Engineer: The target is shikimate kinase, a bacterial enzyme.
Target sequence: MTRIVIYGNSGSGKTTLAHSYAAKLKLKYLDLDTITWDAPGVRKKTSESIAALDSFIANHDHWVIEGCYGSIILEAAKSAQELIFLNPGIQTCLENCKARPWEPHKYDSKESQDKNLEMLLNWVTQYETREDEFSLKTHRAIFDSFTGKKVELKTRLEMQNKAGSM
Starting nanobody, numbered sequentially along the chain: EVQLVESGGGLVQAGGSLRLSCAASGSIANYDVVGWYRQAPGKQRVVVASIARDGSTYYSNSVKGRFTISRDNAKNTVYLQMNSLKPEDTAVYYCWLRPRAEVFYWGQGTQVTVSS

Folding the sequences together gives this model.
């Protein structure tokens, strides 16, 4: 079985690496955003998200799961063979967020996206000082407590090498 | 769409206090993070404080120990208690929430002016 959890800050490259794994190894892909929200601004109860996660895991033997939600990542890790923590540093996360193209499915205008970008960049910079489930502190604790195969990727080069070696 | 309405701003002497309120049209208990940011004239927006669903709080270094964020889920209201105000706290203060992982909404803002 190949069962991989990939996690980290916004802009850390989670989705890119997860898609590479899913395509190359023919894994079922799950973005945790899809099981965390009932509607825009309406977060599911954690128990409902966990039930959806458990259903996904029960229905698929080979998967890659990616996200930033510490409570859900911790649960997914119980079934994972490998845990990959993307921690390339705040500056890299900021650069990746700034490099995003126009996203008309999320925003009414480029001006709205640009205003949201300022808030997103502030959010990204809080990673190392926050103490909630989105923080470095929580993501570090998950990594430290995991007893299986794990790796922390700290540079773009390490991420590129990891994607190339699968 | 959630509507956010800020109130409680005004003019205050340095060393004084104000309490900002943010009324939300939806249930704030369902948002993973809600908070306040401010924008001084000619400056970029800066997040001031936030509170997560689990009650954990974040404060910028410039306001730690002086400002306290809280929420009342039953009233769908977020509060910012601002003590020991300084002229550099002068800004428009905006309530914000994160309705989706990387998308933010905010209100129209309330002016806070701290005179020396």
């Amino acid at each position: 079985m190949t069962r991989i959890v990939i996690y980290g800050n916004s802009g850390s490259g989670k989705t890119t690496l997860a898609h590479s794994y899913a395509a190359k190894l023919k894994l079922k892909y799950l973005d945790l955003d899809t099981i965390t929200w009932d509607a825009p601004g309406v977060r599911k109860k954690t128990s409902e998200s966990i039930a959806a996660l458990d259903s996904f895991i029960a229905n698929h033997d080979h998967w890659v799961i990616e996200g930033c939600y510490g409570s859900i990542i911790l649960e997914a890790a119980k079934s994972a063979q490998e845990l990959i923590f993307l921690n390339p540093g705040i500056q890299t996360c900021l650069e990746n967020c700034k490099a995003r193209p126009w996203e008309p499915h999320k925003y009414d205008s480029k001006e709205s996206q640009d205003k949201n970008l300022e808030m997103l960049l502030n959010w990204v910079t809080q990673y190392e000082t926050r103490e909630d489930e989105f923080s470095l502190k929580t993501h570090r604790a998950i990594f430290d407590s995991f007893t299986g195969k794990k790796v922390e990727l700290k540079t773009r080069l390490e991420m590129q090498n990891k994607a190339g070696s699968m | 769409e959630v509507q956010l309405v800020e109130s409680g701003g005004g003019l205050v002497q340095a060393g004084g206090s104000l309490r900002l309120s943010c009324a939300a049209s939806g249930s704030i208990a369902n948002y993973d993070v809600v908070g306040w940011y401010r924008q001084a004239p000619g400056k970029q927006r800066v997040v001031v404080a936030s509170i997560a669903r689990d009650g954990s709080t974040y404060y910028s270094n410039s306001v730690k120990g002086r400002f306290t964020i809280s929420r009342d889920n039953a009233k769908n209201t977020v509060y910012l208690q601002m003590n020991s105000l300084k002229p550099e706290d002068t800004a428009v203060y905006y309530c914000w929430l994160r309705p989706r992982a990387e998308v933010f909404y905010w209100g129209q803002g309330t002016q806070v002016t701290v005179s020396s």

Analyst: Every structure and every outcome discussed here is computed by a model; nothing is measured at the bench.

Engineer: The first trial is Arg98→Met, in the binder's CDR3. Arg98 packs against the target's Trp123 and Phe134. What does this replacement do to predicted affinity?

Analyst: It is predicted to raise it, by a large margin, so Met98 joins the template. Met98 rests on the same two aromatic residues. A likely reason is that an uncharged, greasy side chain suits them better than a charged one. Elsewhere, the binder's Tyr31 gains a hydrogen bond to the backbone of Gly41 and its Arg53 gains one to Thr46, while Asn30 loses its packing on Val42 and Asp32 its packing on Trp37.

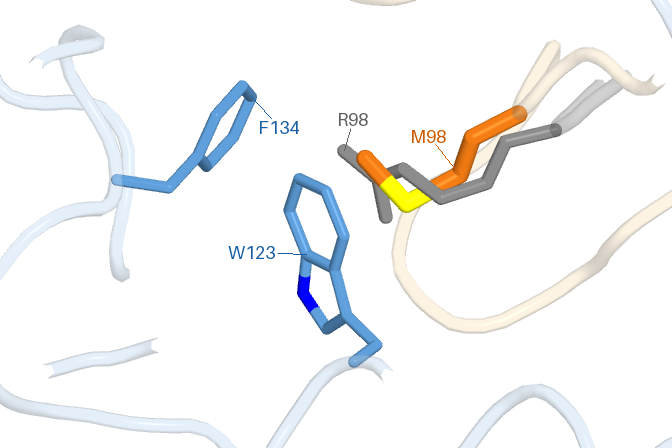
Arg98→Met beside the target's Trp123 and Phe134, with the old side chain gray, the new one orange and the target's residues blue. Throughout, dashed lines are the polar contacts of just the one model drawn; only those that persist from model to model count as bonds in the text.

Engineer: Next is Val103→Ser, also in CDR3. Val103 packs on the target's Tyr107. Is the binder predicted to bind better with it?

Analyst: No, worse, so Val103 stays. Ser103 leaves Tyr107 and only grazes Asn116. The probable cost is greasy contact with the tyrosine ring, which a small polar side chain supplies poorly. The binder's Tyr58 also loses its packing on Arg130, though Ala52 picks up Asp132.

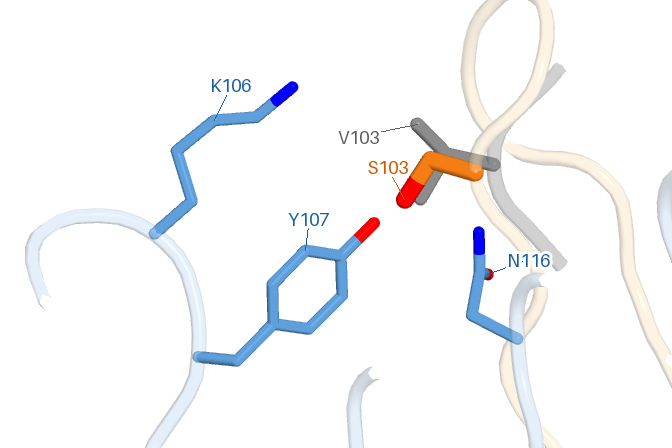
Val103→Ser, with the target's Lys106, Tyr107 and Asn116.

Engineer: Now a pair, Tyr58→Asn/Met98→Phe. Tyr58, in CDR2, packs on the target's Gln126, Thr129 and Arg130; Met98 packs on Trp123 and Phe134. Does the pair leave predicted affinity intact?

Analyst: No, affinity is predicted to drop sharply, and the template is unchanged. Phe98 keeps both of its aromatic neighbors and adds Trp37, while Asn58 has only slight contact with the three residues Tyr58 packed on. That makes the smaller side chain at 58 a suspect, but the pair can't separate the two effects. Tyr31 also loses its hydrogen bond to Gly41.

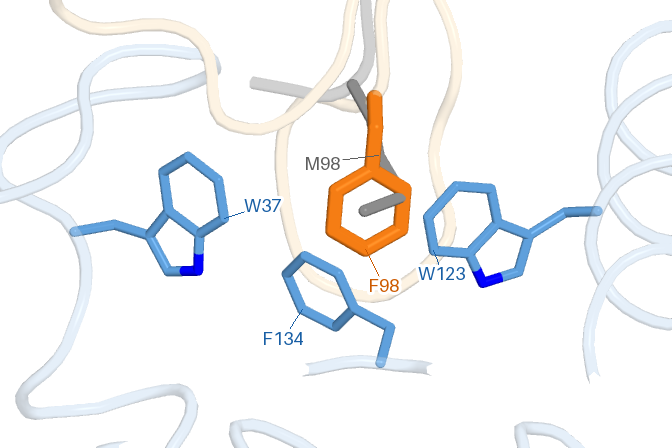
Met98→Phe, with the target's Trp37, Trp123 and Phe134.

Engineer: I'm deciding whether to order the Pro99→Met variant. In the template, Pro99 of CDR3 packs on the target's Trp37 and Gly41. Is it predicted to bind better or worse?

Analyst: Better, and by a large margin; Met99 enters the template. The contacts don't explain it, though. Met99 touches the same two residues, and elsewhere the binder's Asp32 loses its packing on Arg43 and Trp96 its packing on Trp123. A longer, more flexible side chain may simply fit better here, but that is a guess.

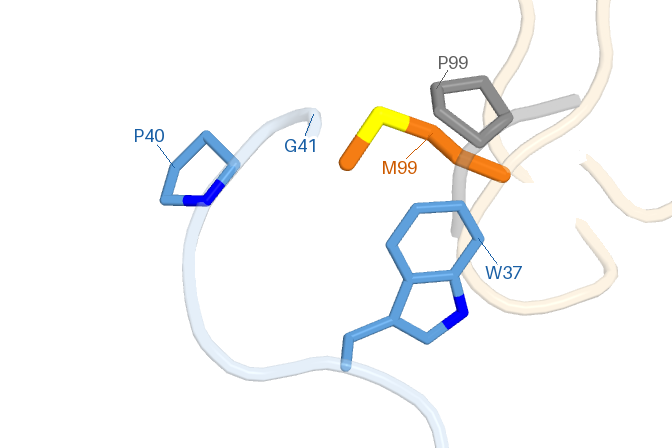
Pro99→Met, with the target's Trp37, Pro40 and Gly41.

Engineer: The next replacement is Asp54→Arg in CDR2. Asp54 makes only marginal contact with the target's Asp132 and Glu133, both acidic like itself. What does the switch to a positive charge do to predicted affinity?

Analyst: It is predicted to leave it about the same, so the replacement is not carried forward. Arg54 doesn't settle against the two acids; it makes slight contact with Ser71 instead. With so little contact before or after, position 54 probably matters little. Small gains by the binder's Arg45 and Val47, at Lys115 and Met119, don't shift the result.

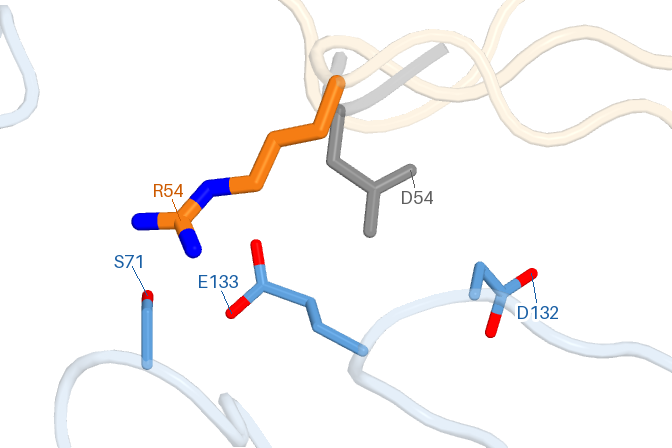
Asp54→Arg, with the target's Ser71, Asp132 and Glu133.

Engineer: Another pair: Tyr31→His/Arg100→Met. Tyr31, in CDR1, has no steady contact with the target in the current template. The binder's Arg100, in CDR3, packs on the target's Trp37. Is binding predicted to be better with both?

Analyst: Yes, plainly better, and both replacements are carried forward. His31 forms a hydrogen bond to the backbone of Gly41, and Met100 still packs on Trp37. A polar group at 31 and a greasy one at 100 both look reasonable for those neighbors, but no trial tests either alone. Ser50 also gains a hydrogen bond to the target's Arg130, and Asn30 pairs backbone to backbone with Arg43.

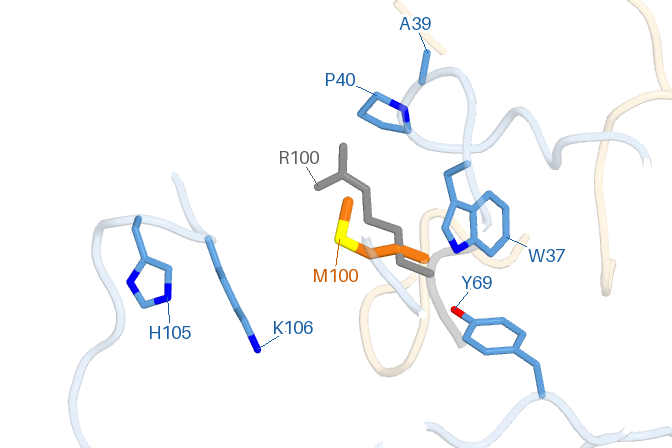
Arg100→Met, with the target's Trp37, Ala39, Pro40, Tyr69, His105 and Lys106.

Engineer: Then Glu102→Asp/Phe104→Trp, both in CDR3. Glu102 hydrogen-bonds to the target's Ser10, forms a salt bridge with its Arg100, packs on Ser10 and Leu120, and hydrogen-bonds to Asn116 through its own backbone. Phe104 packs on Met119, Leu120 and Trp123, and its backbone also bonds to Asn116. Does predicted affinity survive?

Analyst: No, it is predicted to fall a long way, and the template stands. Yet most contacts persist: Asp102 loses only its packing on Ser10, and Trp104 keeps everything Phe104 had. The binder's Ala101 loses a backbone hydrogen bond to Tyr69. A shorter acid and a bulkier ring may each fit less well, but these contacts don't account for so large a drop or say which replacement causes it.

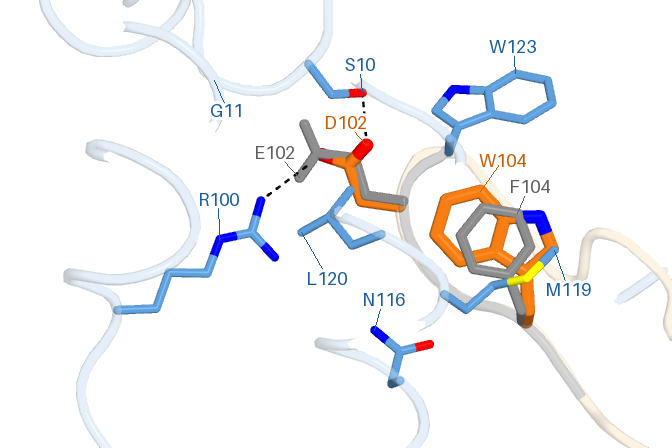
Glu102→Asp/Phe104→Trp, with the target's Ser10, Gly11, Arg100, Asn116, Met119, Leu120 and Trp123.

Engineer: I'm weighing an order for Ser50→Arg. Ser50, in CDR2, hydrogen-bonds to the target's Arg130. Is the variant predicted to be better or worse than the template?

Analyst: Much worse; Ser50 is kept. The model can't place this variant reliably, so there are no new contacts to read. The likely problem is a large positive side chain arriving where the target already presents a positive one.

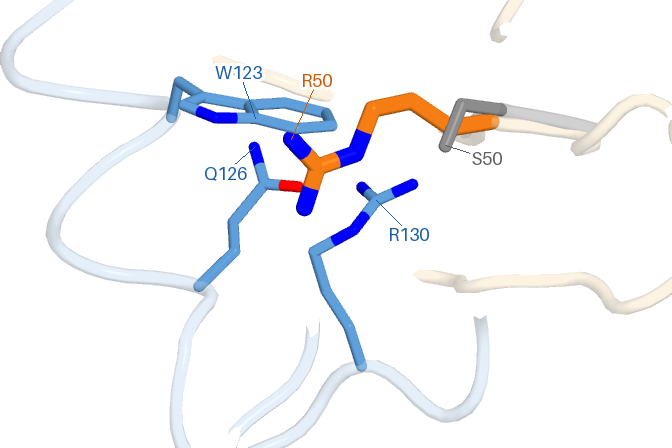
Ser50→Arg, laid onto the earlier design's pose, with the target's Trp123, Gln126 and Arg130.

Engineer: What does Tyr58→Gly do to predicted affinity? In this template, Tyr58 packs on the target's Gln126.

Analyst: It is predicted to reduce it greatly, so Tyr58 remains. Gly58 has no steady contact with the target, which fits the loss of an entire aromatic side chain. The disturbance reaches CDR1 as well: His31 loses its bond to Gly41, Asn30 its pairing with Arg43, and Asp32 moves from Trp37 to Tyr69.

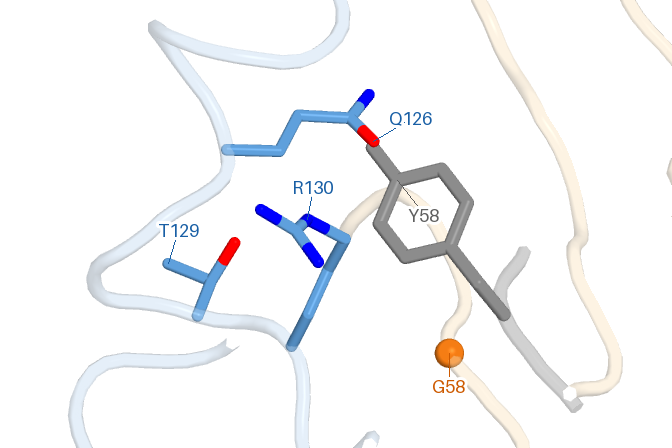
Tyr58→Gly, with the target's Gln126, Thr129 and Arg130.

Engineer: Phe104→Leu comes alone this time. Phe104 still packs on the target's Met119, Leu120 and Trp123, with its backbone bonded to Asn116. Does the binder bind better with leucine, according to the model?

Analyst: No, far worse, and the template keeps Phe104. The predicted pose is too uncertain to give contacts. Leucine is greasy too, so the likely shortfall is the size and aromatic face of the lost ring.

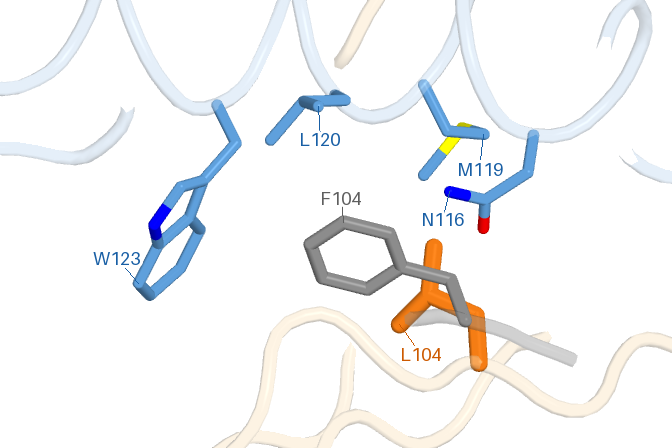
Phe104→Leu, laid onto the earlier design's pose, with the target's Asn116, Met119, Leu120 and Trp123.

Engineer: Does Met99→Pro leave predicted affinity intact? Met99 now packs on the target's Pro40 and shares a backbone-to-backbone hydrogen bond with Gly41.

Analyst: No, it is predicted to drop heavily, so Met99 stays. Pro99 packs on Trp37 and Gly41, but the shared hydrogen bond is gone. So are His31's bond to Gly41, Asn30's pairing with Arg43 and Arg53's packing on Arg43. Losing that much polar contact plausibly outweighs the packing gained. The result also agrees with the earlier trial in the opposite direction.

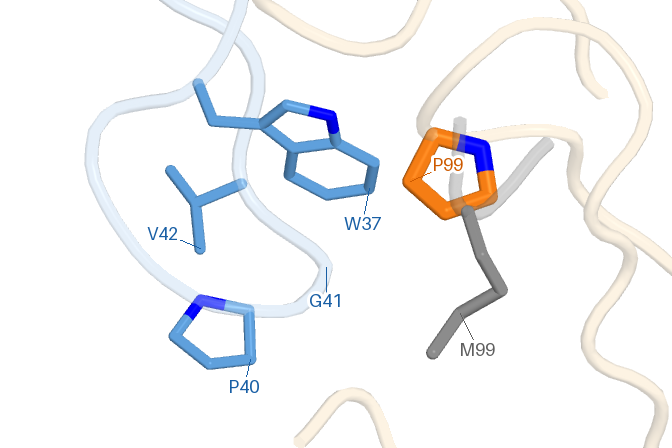
Met99→Pro, with the target's Trp37, Pro40, Gly41 and Val42.

Engineer: Should I order Arg53→Tyr? Arg53, in CDR2, hydrogen-bonds to the target's Thr46 and to the backbone of Lys44. It also packs on Arg43, despite the like charge. Is the variant predicted to be better or worse?

Analyst: Far worse; Arg53 is retained. Tyr53 only skims Lys44, Lys45 and Thr46. The hydrogen bonds appear to be worth more than the relief of removing a positive charge from a positive neighborhood. Ser50 loses its bond to Arg130 too, while Val47 and Tyr58 gain minor packing.

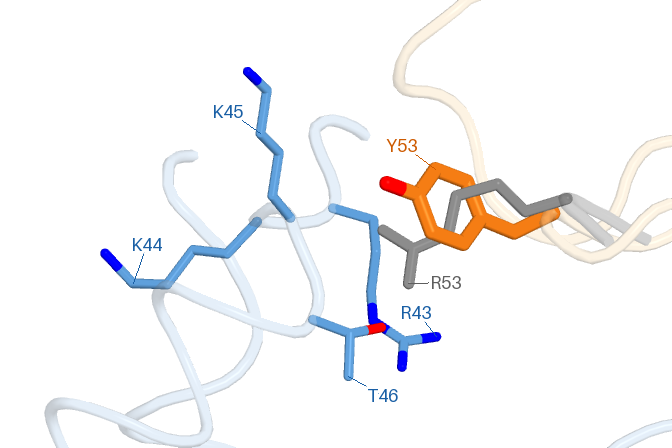
Arg53→Tyr, with the target's Arg43, Lys44, Lys45 and Thr46.

Engineer: Next, Ala29→Ser/Val103→Thr. Ala29, in CDR1, has no steady contact with the target, and Val103 packs on Tyr107. What happens to predicted affinity?

Analyst: It is expected to stay about the same, so the pair is not adopted. Ser29 still touches nothing steadily, and Thr103 still packs on Tyr107. Threonine is close to valine in size, which may be why that contact holds. Ser50's bond to Arg130 disappears here without a clear penalty, so that bond alone may not be decisive.

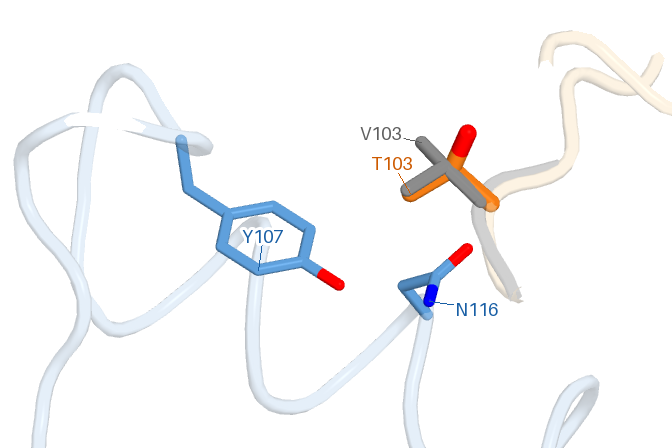
Val103→Thr, with the target's Tyr107 and Asn116.

Engineer: Glu102→Leu removes the charge at 102. Glu102 has the same contacts as before: Ser10, Leu120, Asn116 and the salt bridge to the target's Arg100. Is binding predicted to improve?

Analyst: No, it is predicted to be far worse, and Glu102 stays. Leu102 packs on Ser10, Leu120 and Trp123 and keeps the backbone bond to Asn116, but loses the side chain's hydrogen bond and salt bridge. Extra greasy contact probably doesn't repay an unpartnered charge on the target's Arg100.

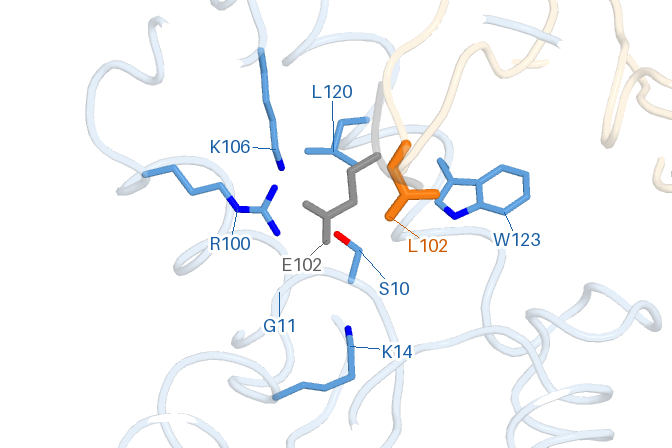
Glu102→Leu, with the target's Ser10, Gly11, Lys14, Arg100, Lys106, Leu120 and Trp123.

Engineer: And Glu102→Thr/Phe104→Tyr? Glu102 holds those same polar contacts, and Phe104 its packing on Met119, Leu120 and Trp123. Does predicted affinity stay intact?

Analyst: No, a large drop is predicted, and neither replacement is kept. The model gives no trustworthy placement, so new contacts can't be described. Threonine can't supply the negative charge that pairs with the target's Arg100, a likely contributor, but the share due to Tyr104 is unknown.

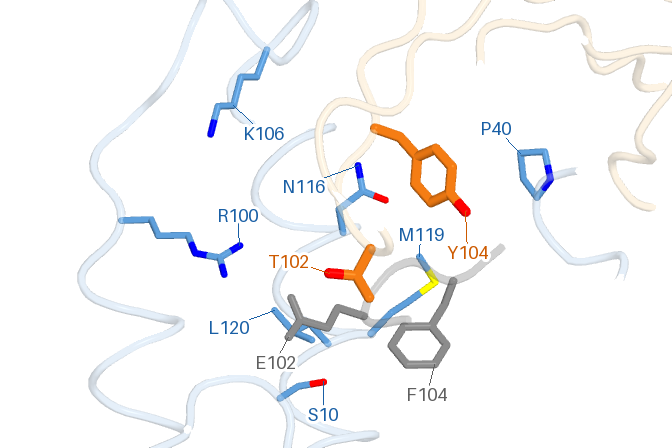
Glu102→Thr/Phe104→Tyr, with the target's Ser10, Pro40, Arg100, Lys106, Asn116, Met119 and Leu120.

Engineer: What about ordering Tyr58→Gln? Tyr58 packs on the target's Gln126. Better or worse than the template, by prediction?

Analyst: Much worse, so Tyr58 stays. Gln58 packs on Arg130 rather than Gln126. As with glycine, His31, Asn30 and Asp32 lose their contacts with Gly41, Arg43 and Trp37. Glutamine has size and polarity but no ring, so the aromatic ring is probably what matters.

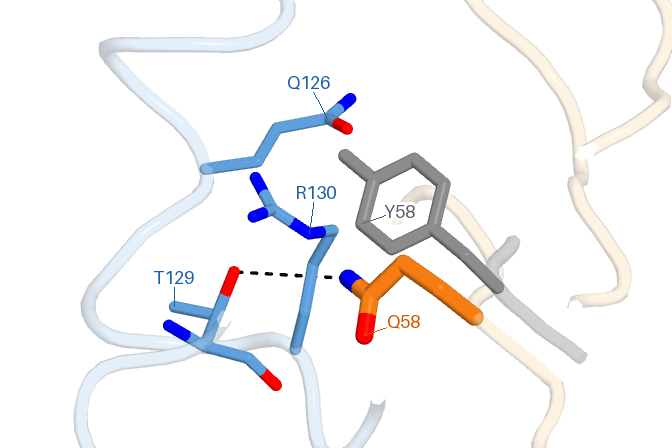
Tyr58→Gln, with the target's Gln126, Thr129 and Arg130.

Engineer: Which design finishes as the overall best?

Analyst: The template carrying His31, Met98, Met99 and Met100, predicted to bind far better than the starting nanobody.
Final sequence: EVQLVESGGGLVQAGGSLRLSCAASGSIANHDVVGWYRQAPGKQRVVVASIARDGSTYYSNSVKGRFTISRDNAKNTVYLQMNSLKPEDTAVYYCWLMMMAEVFYWGQGTQVTVSS

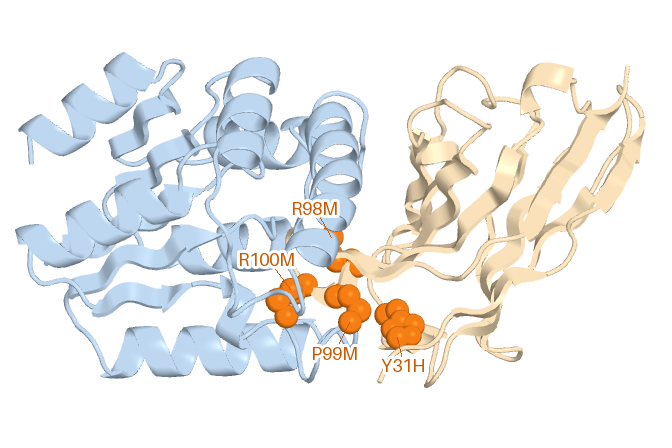
The whole final complex, with the target pale blue, the binder pale orange and the side chains that differ from the start shown as orange spheres.

Engineer: So what does this target want from a binder?

Analyst: The predictions favor greasy, flexible side chains along the middle of CDR3. Methionine beats arginine at 98, beside Trp123 and Phe134, and beats proline at 99 in both directions. Met100, near Trp37, and His31, near Gly41, are favored only as a pair.

Next to that stretch, keep Glu102 for Ser10 and the target's Arg100. Leucine fails there alone; aspartate and threonine fail only in pairs. Keep Phe104 over Met119, Leu120 and Trp123: leucine fails alone, while tryptophan and tyrosine are tested only alongside changes at 102. At 103, valine is favored over serine, and threonine seems tolerated.

In CDR2, the predictions favor an aromatic ring at 58, a hydrogen-bonding arginine at 53 and a small residue at 50. Avoid adding a large positive side chain near Arg130, trading Arg53's hydrogen bonds for a ring, or trimming Tyr58. Position 54 appears to offer freedom, at least for arginine.